# Fitting a minibinder to ribosomal protein eL18

How can a small protein cover exposed hydrophobic side chains while satisfying the charged groups beside them? This site on large ribosomal subunit protein eL18, from Candidatus Marsarchaeota, poses that problem: a helix displays leucine, phenylalanine and methionine among arginines, next to a largely nonpolar patch of strands and loops.

The target sequence: MKRTGPTNLFLRMEIRRIKKAAKGSAFWKAVFKEVNKSRRLVHEVNLSKIARYAKPDSIVVVPGRVLGAGTINSPITIAALSFSKSAQKKIVQAGGRALPLSEVVRVNPSGSGLVILK

The starting binder, 70 residues long: YLIFKSDDEILSNPELRKALIKQLKEDYDEDDPELKEMIKELAAYYKNDPEKMAAIRTINEIMGAKVDLQ

Here is the predicted structure of the unmutated complex.
């Protein structure tokens, strides 16, 4: 748990963008609730869980951090607050995409058809 | 994506800092209390790092946030 350290500038902007989307979307409100929790409650999700539950054509929305443990064998688009370097590499090597949450907000502001995985 | 880079990387690299400022201008007005608070937190964390403090002062000036950094 990090109690002190550098402010993550882009993370703060990201959460602010999700907060704005939450005003018009129950889906993004649910995402905002999870990402706005204290740092002790930040979700960490390994690639193995994502690979287990995600459909190959779906965008998986993780309201937290994606870690690189496990394998991913199909092209999955994953949106999260952050990715470990190993997670980013494995996702791209499998043909998928690692996106910021706000990129998905921009193209899908209602959140229709999206799945939260935590 | 810039969101995946650390504050250390961004504040040490003029091109990343320029990209940060562009995004800040899209997201914040100069009177925004969240922007002022962000600048204060950065300054407190990097208080003993002259390079990072110079970058933070530049951001403060360009954004017009008027945070007292001394």
């Amino acid at each position: 748990m990090k109690r002190t350290g550098p402010t993550n500038l882009f993370l703060r902007m990201e959460i602010r963008r999700i907060k704005k989307a939450a005003k018009g979307s129950a889906f993004w409100k649910a995402v905002f609730k999870e990402v706005n929790k204290s740092r002790r409650l930040v979700h960490e999700v390994n690639l193995s869980k994502i690979a287990r539950y995600a459909k190959p054509d779906s965008i998986v929305v993780v309201p937290g951090r994606v870690l690189g443990a496990g394998t991913i064998n199909s092209p999955i688009t994953i949106a999260a607050l952050s990715f470990s370097k190993s997670a980013q590499k494995k996702i791209v090597q499998a043909g998928g995409r690692a996106l910021p949450l706000s990129e998905v907000v921009r193209v899908n502001p209602s959140g229709s058809g999206l799945v939260i995985l935590k | 994506y810039l969101i995946f880079k650390s504050d250390d990387e961004i504040l040490s690299n003029p091109e990343l800092r320029k990209a940060l400022i562009k995004q800040l201008k899209e997201d914040y007005d100069e009177d925004d209390p969240e922007l002022k608070e962000m600048i204060k937190e950065l300054a407190a964390y990097y208080k003993n790092d002259p390079e990072k403090m110079a970058a933070i002062r530049t951001i403060n000036e360009i954004m017009g946030a008027k945070v007292d950094l001394q």

All structures and binding effects here are computed predictions, not laboratory measurements. Each round makes swaps in the parent sequence, the best design so far, and only an improvement replaces it. Numbered residues are the binder's unless assigned to the target.

## The first helix and the leading loop

Does tryptophan in place of Asp7, with glutamine in place of Glu34, leave the binder holding the target better or worse than the parent sequence does? Neither; predicted binding is about equal. Asp7 hydrogen-bonds to the target's backbone from Thr7 to Leu9, and Glu34 pairs with target Arg16. Both carboxylates go, but the variant cannot be placed reliably enough to show what might compensate.

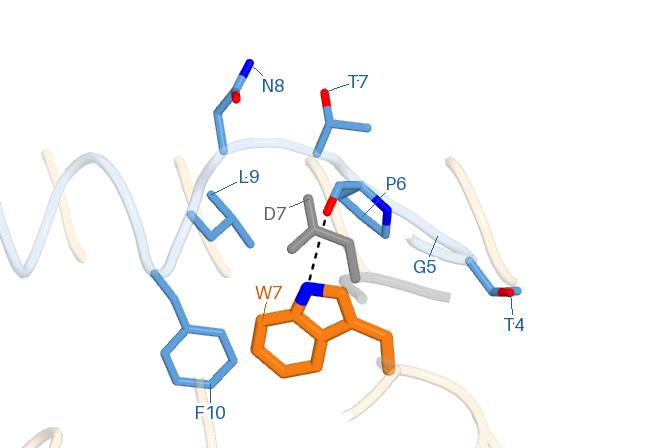
Tryptophan in place of Asp7 near target Pro6 to Leu9, with the old side chain gray, the new one orange and target residues blue. The close-ups each come from a single predicted structure, whose polar contacts are dashed; the discussion ignores those that don't recur across predictions.

Are glutamate in place of Asp7, phenylalanine in place of Leu20 and lysine in place of Gln23 beneficial? No, they are predicted to be inconsequential. In the parent sequence, Leu20 and Gln23 together cover target Leu9, Phe10 and Met13. The new contacts are uncertain.

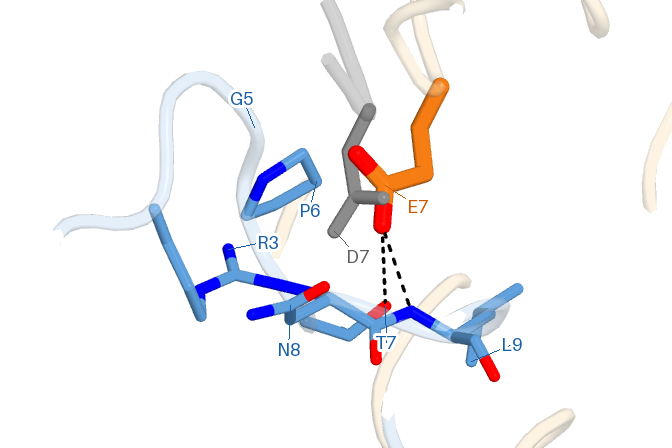
Glutamate in place of Asp7, beside target Pro6 to Leu9.

Which way do methionine in place of Ile3 and leucine in place of Gln23 shift affinity? Upward, by prediction, and both swaps are kept. Met3 retains target Phe10 and Pro100, leaves target Glu14, and reaches target Phe83 and Leu99. Leu23, in the second helix, offers target Met13 a hydrocarbon instead of an amide. Either swap could improve the hydrophobic match.

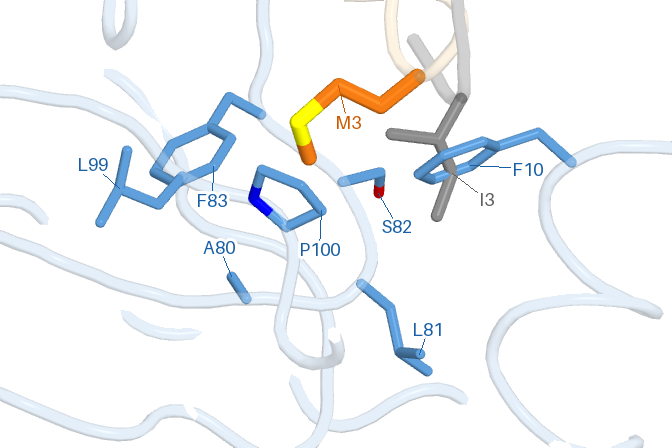
Methionine in place of Ile3, among target Phe10, Phe83, Leu99 and Pro100.

Is binding better or worse with glutamate in place of Met3 and tyrosine in place of Asp7? Worse, in the model. Glu3 gains a salt bridge to target Arg17, but abandons target Phe83 and Leu99 and approaches the like-charged target Glu14. Tyr7 loses the hydrogen bond to target Asn8. Either swap may be responsible.

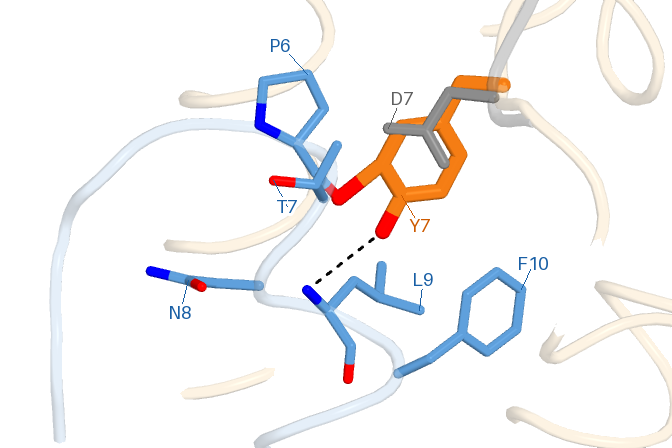
Tyrosine in place of Asp7 near target Pro6 to Phe10, with the old binder laid onto the new pose.

Do asparagine in place of Ser6 and proline in place of Asp8 help engagement? No, they are predicted to be highly detrimental. Neither original residue steadily touches the target, and the variant's placement is unresolved. The swaps may disturb the start of the first helix, around Asp7.

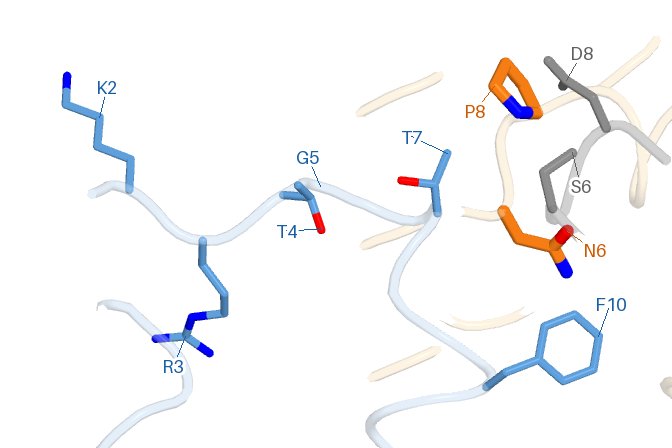
Asparagine in place of Ser6 and proline in place of Asp8, with target Lys2 to Gly5.

## The helical face and its surroundings

Where does affinity go with lysine in place of Ser6, glutamine in place of Tyr28 and tryptophan in place of Glu37? Downward, the model predicts. The ring of Tyr28 lies against target Arg16, while Glu37 only grazes target Arg12. Removing a ring and an acid near arginines could be costly, though no dependable structure confirms it.

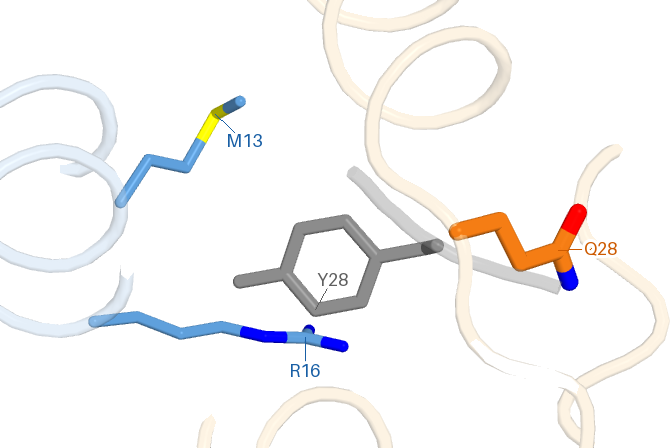
Glutamine in place of Tyr28, beside target Met13 and Arg16.

Do valine in place of Leu20, glutamine in place of Leu23 and glutamine in place of Asp49 strengthen or weaken binding? Neither; computed binding looks similar. Position 20 trades target Leu9 and Met13 for target Phe10, Gln23 still meets target Met13, and position 49 stays off the interface. Leucine at 23 therefore seems dispensable here.

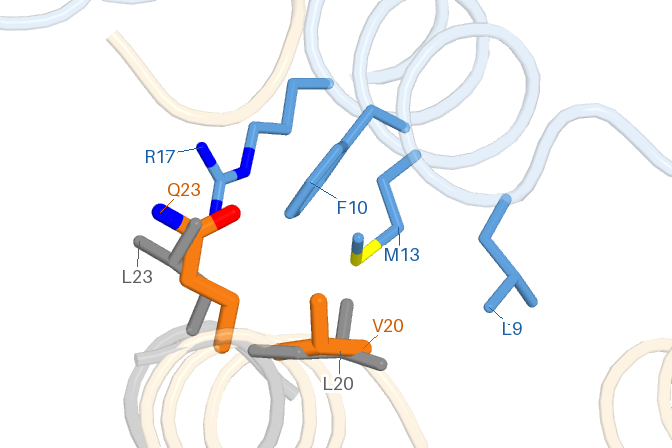
Glutamine in place of Leu23 and valine in place of Leu20, facing target Leu9, Phe10 and Met13.

Can threonine in place of Met3, with tryptophan in place of Asp49, be called beneficial? No, predicted binding is far worse. Threonine is probably too short and polar to span Met3's hydrophobic patch. The variant has no trustworthy pose, however, and Trp49 may share the blame.

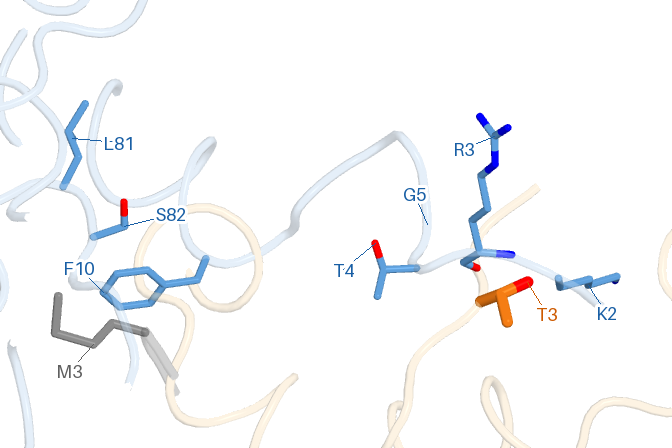
Threonine in place of Met3 near target Phe10, Leu81 and Ser82, with the variant laid onto the earlier pose.

In which direction do tyrosine in place of Lys5, alanine in place of Asp8 and serine in place of Lys40 move affinity? Upward; it is expected to rise, and all three join the parent sequence. None steadily contacts the target before or after, so contacts do not explain the gain.

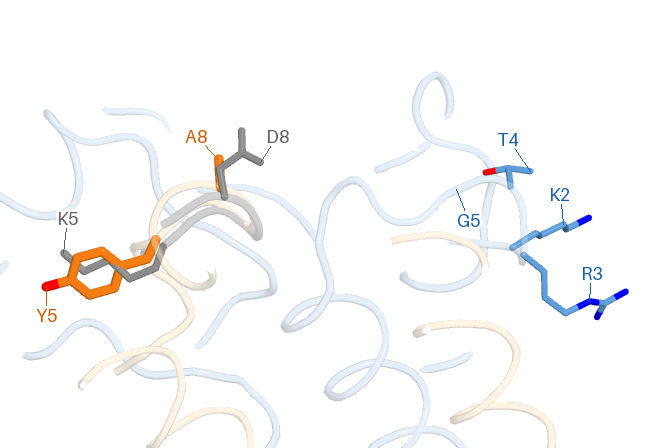
Alanine in place of Asp8 and tyrosine in place of Lys5, with target Lys2 to Gly5.

## The second helix and the loop around target Phe10

Does binding improve or decline with serine in place of Tyr1, methionine in place of Leu20 and arginine in place of Lys22? It improves in the prediction, and these swaps carry forward. Leu20 touches target Leu9, whereas flexible Met20 also reaches target Phe10 and Met13. That wider coverage may outweigh losing Tyr1's packing against target Leu99 and Pro100. Position 22 makes no lasting contact.

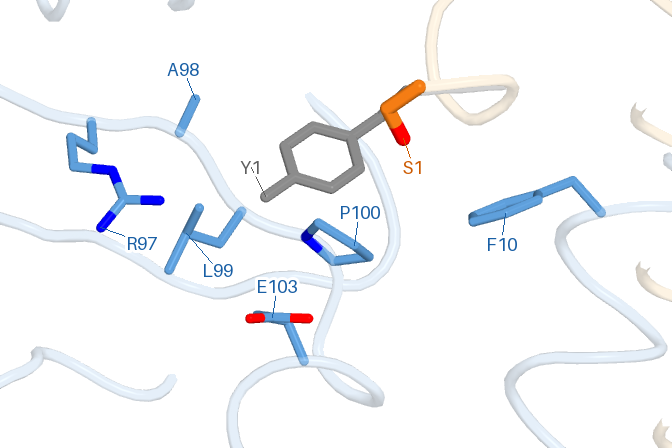
Serine in place of Tyr1, near target Phe10, Leu99 and Pro100.

Is there a benefit from tyrosine in place of Asp7 and tryptophan in place of Leu23? No, modelled binding suffers greatly. Asp7 sits against the target's backbone and Leu23 against target Phe10 and Met13. Large rings may crowd these spots, although the new arrangement is unclear.

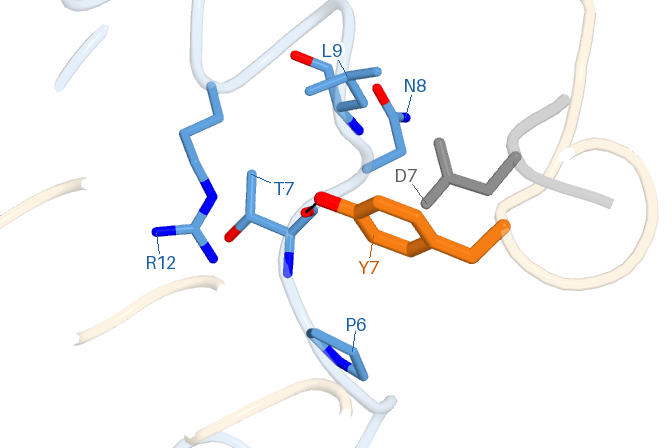
Tyrosine in place of Asp7, beside target Pro6 to Leu9 and Arg12.

How does affinity respond to isoleucine in place of Phe4, phenylalanine in place of Leu23 and aspartate in place of Glu26? It is predicted to drop. Ile4 keeps target Phe83 and Gln88 and adds target Lys85, but Phe23 loses target Phe10. The shorter Asp26 also forfeits a salt bridge to target Arg17, suggesting that an acid's reach matters.

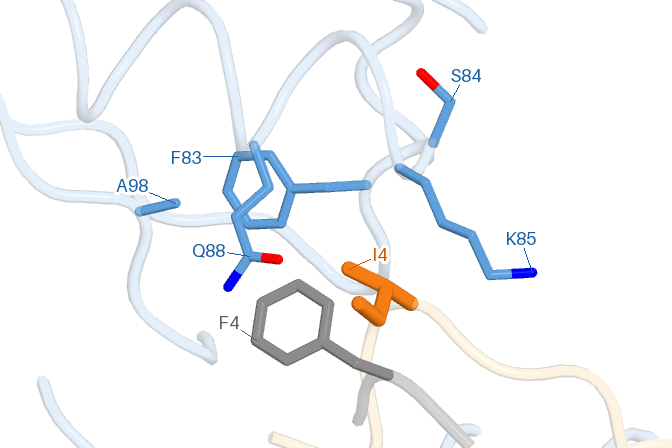
Isoleucine in place of Phe4, beside target Phe83, Lys85 and Gln88.

With isoleucine in place of Met3 and lysine in place of Leu23, does the variant hold the target more or less tightly than the parent sequence does? Less tightly, by computation. Ile3 exchanges target Leu99 for target Leu81 and Ser82. Lys23 leaves target Phe10 and brings positive charge near target Arg17, a plausible source of repulsion.

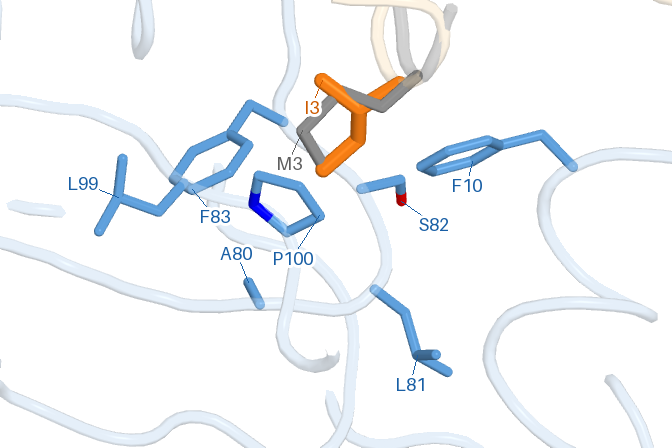
Isoleucine in place of Met3, among target Phe10, Leu81, Phe83 and Pro100.

Does engagement benefit from threonine in place of Asp7, tyrosine in place of Leu23 and tryptophan in place of Asp27? No, the predicted loss is large. Thr7 adds hydrogen bonds to the target's backbone, and Tyr23 bonds to target Glu14. Yet positions 26 and 27 lose their salt bridges to target Arg17, as does Glu37 to target Arg12. The new bonds apparently cannot compensate.

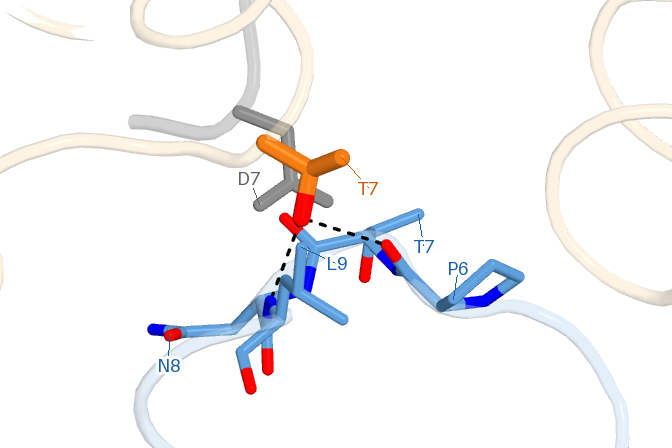
Threonine in place of Asp7, against target Pro6 to Leu9.

Which way does affinity move with lysine in place of Leu23 and glycine in place of Asp29? Sharply downward, in the model. The binder shifts, Lys23 loses target Met13, and Met3 leaves target Phe83, Leu99 and Pro100. Position 29 has no steady contact, but glycine might loosen its loop.

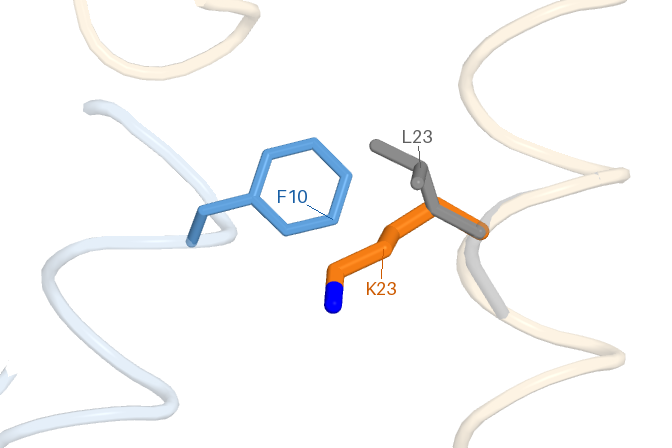
Lysine in place of Leu23 near target Phe10, with the old binder laid onto the new pose.

Is binding stronger or weaker with tyrosine in place of Met3 and phenylalanine in place of Met20? Far weaker, as predicted by the model. Phe20 keeps Met20's partners, while Tyr3 misses target Phe83 and Leu99. A rigid ring may fail to follow the surface that methionine covers.

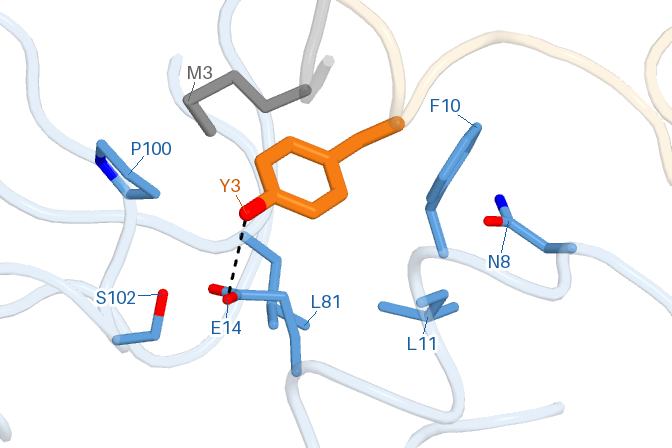
Tyrosine in place of Met3, near target Phe10, Glu14 and Pro100.

## The outlying helix and the amino terminus

Are glycine in place of Ala55 and glutamate in place of Thr58 helpful? Yes, they are predicted to be beneficial, and both are kept. These fourth-helix positions lie away from the target. Glu34 gains a salt bridge to target Arg12, and extra negative charge may suit this basic site, but no direct contact explains the result.

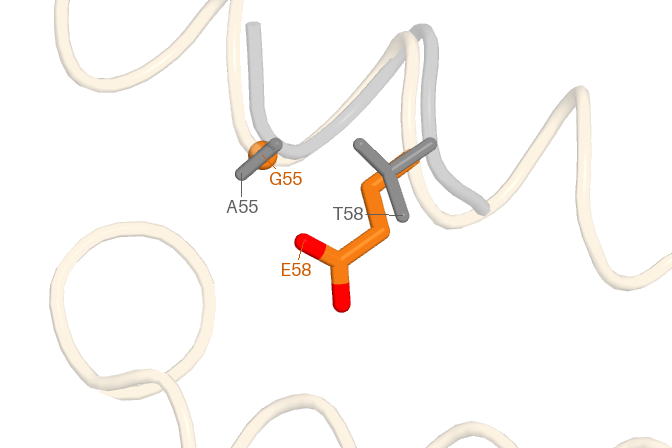
Glycine in place of Ala55 and glutamate in place of Thr58, with no target residue close enough to draw.

Where do tryptophan in place of Ser1 and leucine in place of Met3 send affinity? Steeply downward, by prediction. Trp1 rests on target Pro100, which Ser1 only brushes, and Leu3 keeps all of Met3's partners. Leu24 loses target Met13, but the contacts hardly account for so large a drop.

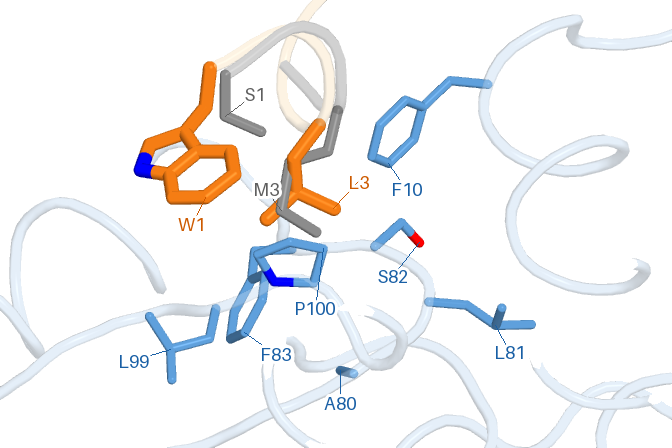
Leucine in place of Met3 and tryptophan in place of Ser1, near target Phe10, Phe83, Leu99 and Pro100.

## The whole interface

The best design comes from the round that introduces Gly55 and Glu58. It also carries Ser1, Met3, Tyr5, Ala8, Met20, Arg22, Leu23 and Ser40, and its predicted binding is far better than the starting binder's.

Its sequence: SLMFYSDAEILSNPELRKAMIRLLKEDYDEDDPELKEMISELAAYYKNDPEKMAGIREINEIMGAKVDLQ

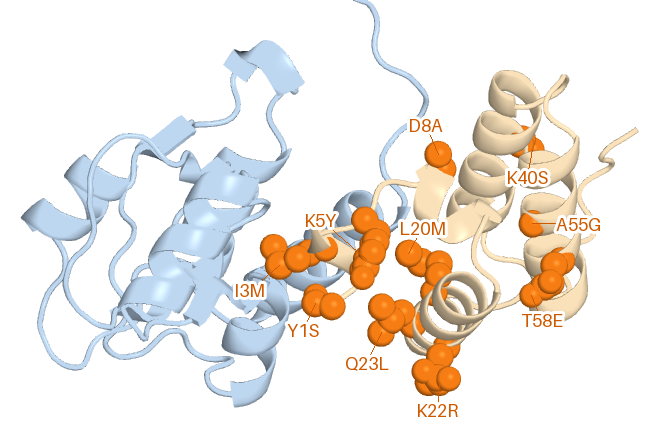
The final complex, with the target pale blue, the binder pale orange and side chains that differ from the start as orange spheres.

Every round combines swaps, so preferences at single positions remain inferences. The predictions favor flexible hydrophobic side chains at the center: Met3 spanning target Phe10, Phe83, Leu99 and Pro100, with Phe4 alongside, and Met20, Leu23, Leu24, Met38 and Leu42 covering target Leu9, Phe10 and Met13. Around them, they favor acids at 26 and 27 for target Arg17, and at 32, 34, 37 and 41 for target Arg12 and Arg16. Tyr28 lies against target Arg16, and Asp7 hydrogen-bonds to the target's backbone, although the starting binder tolerates its replacement.

The predictions disfavor variants that replace Met3, put aromatic rings at 23, exchange Leu23 for lysine, strip acids from the rim or introduce proline early in the first helix.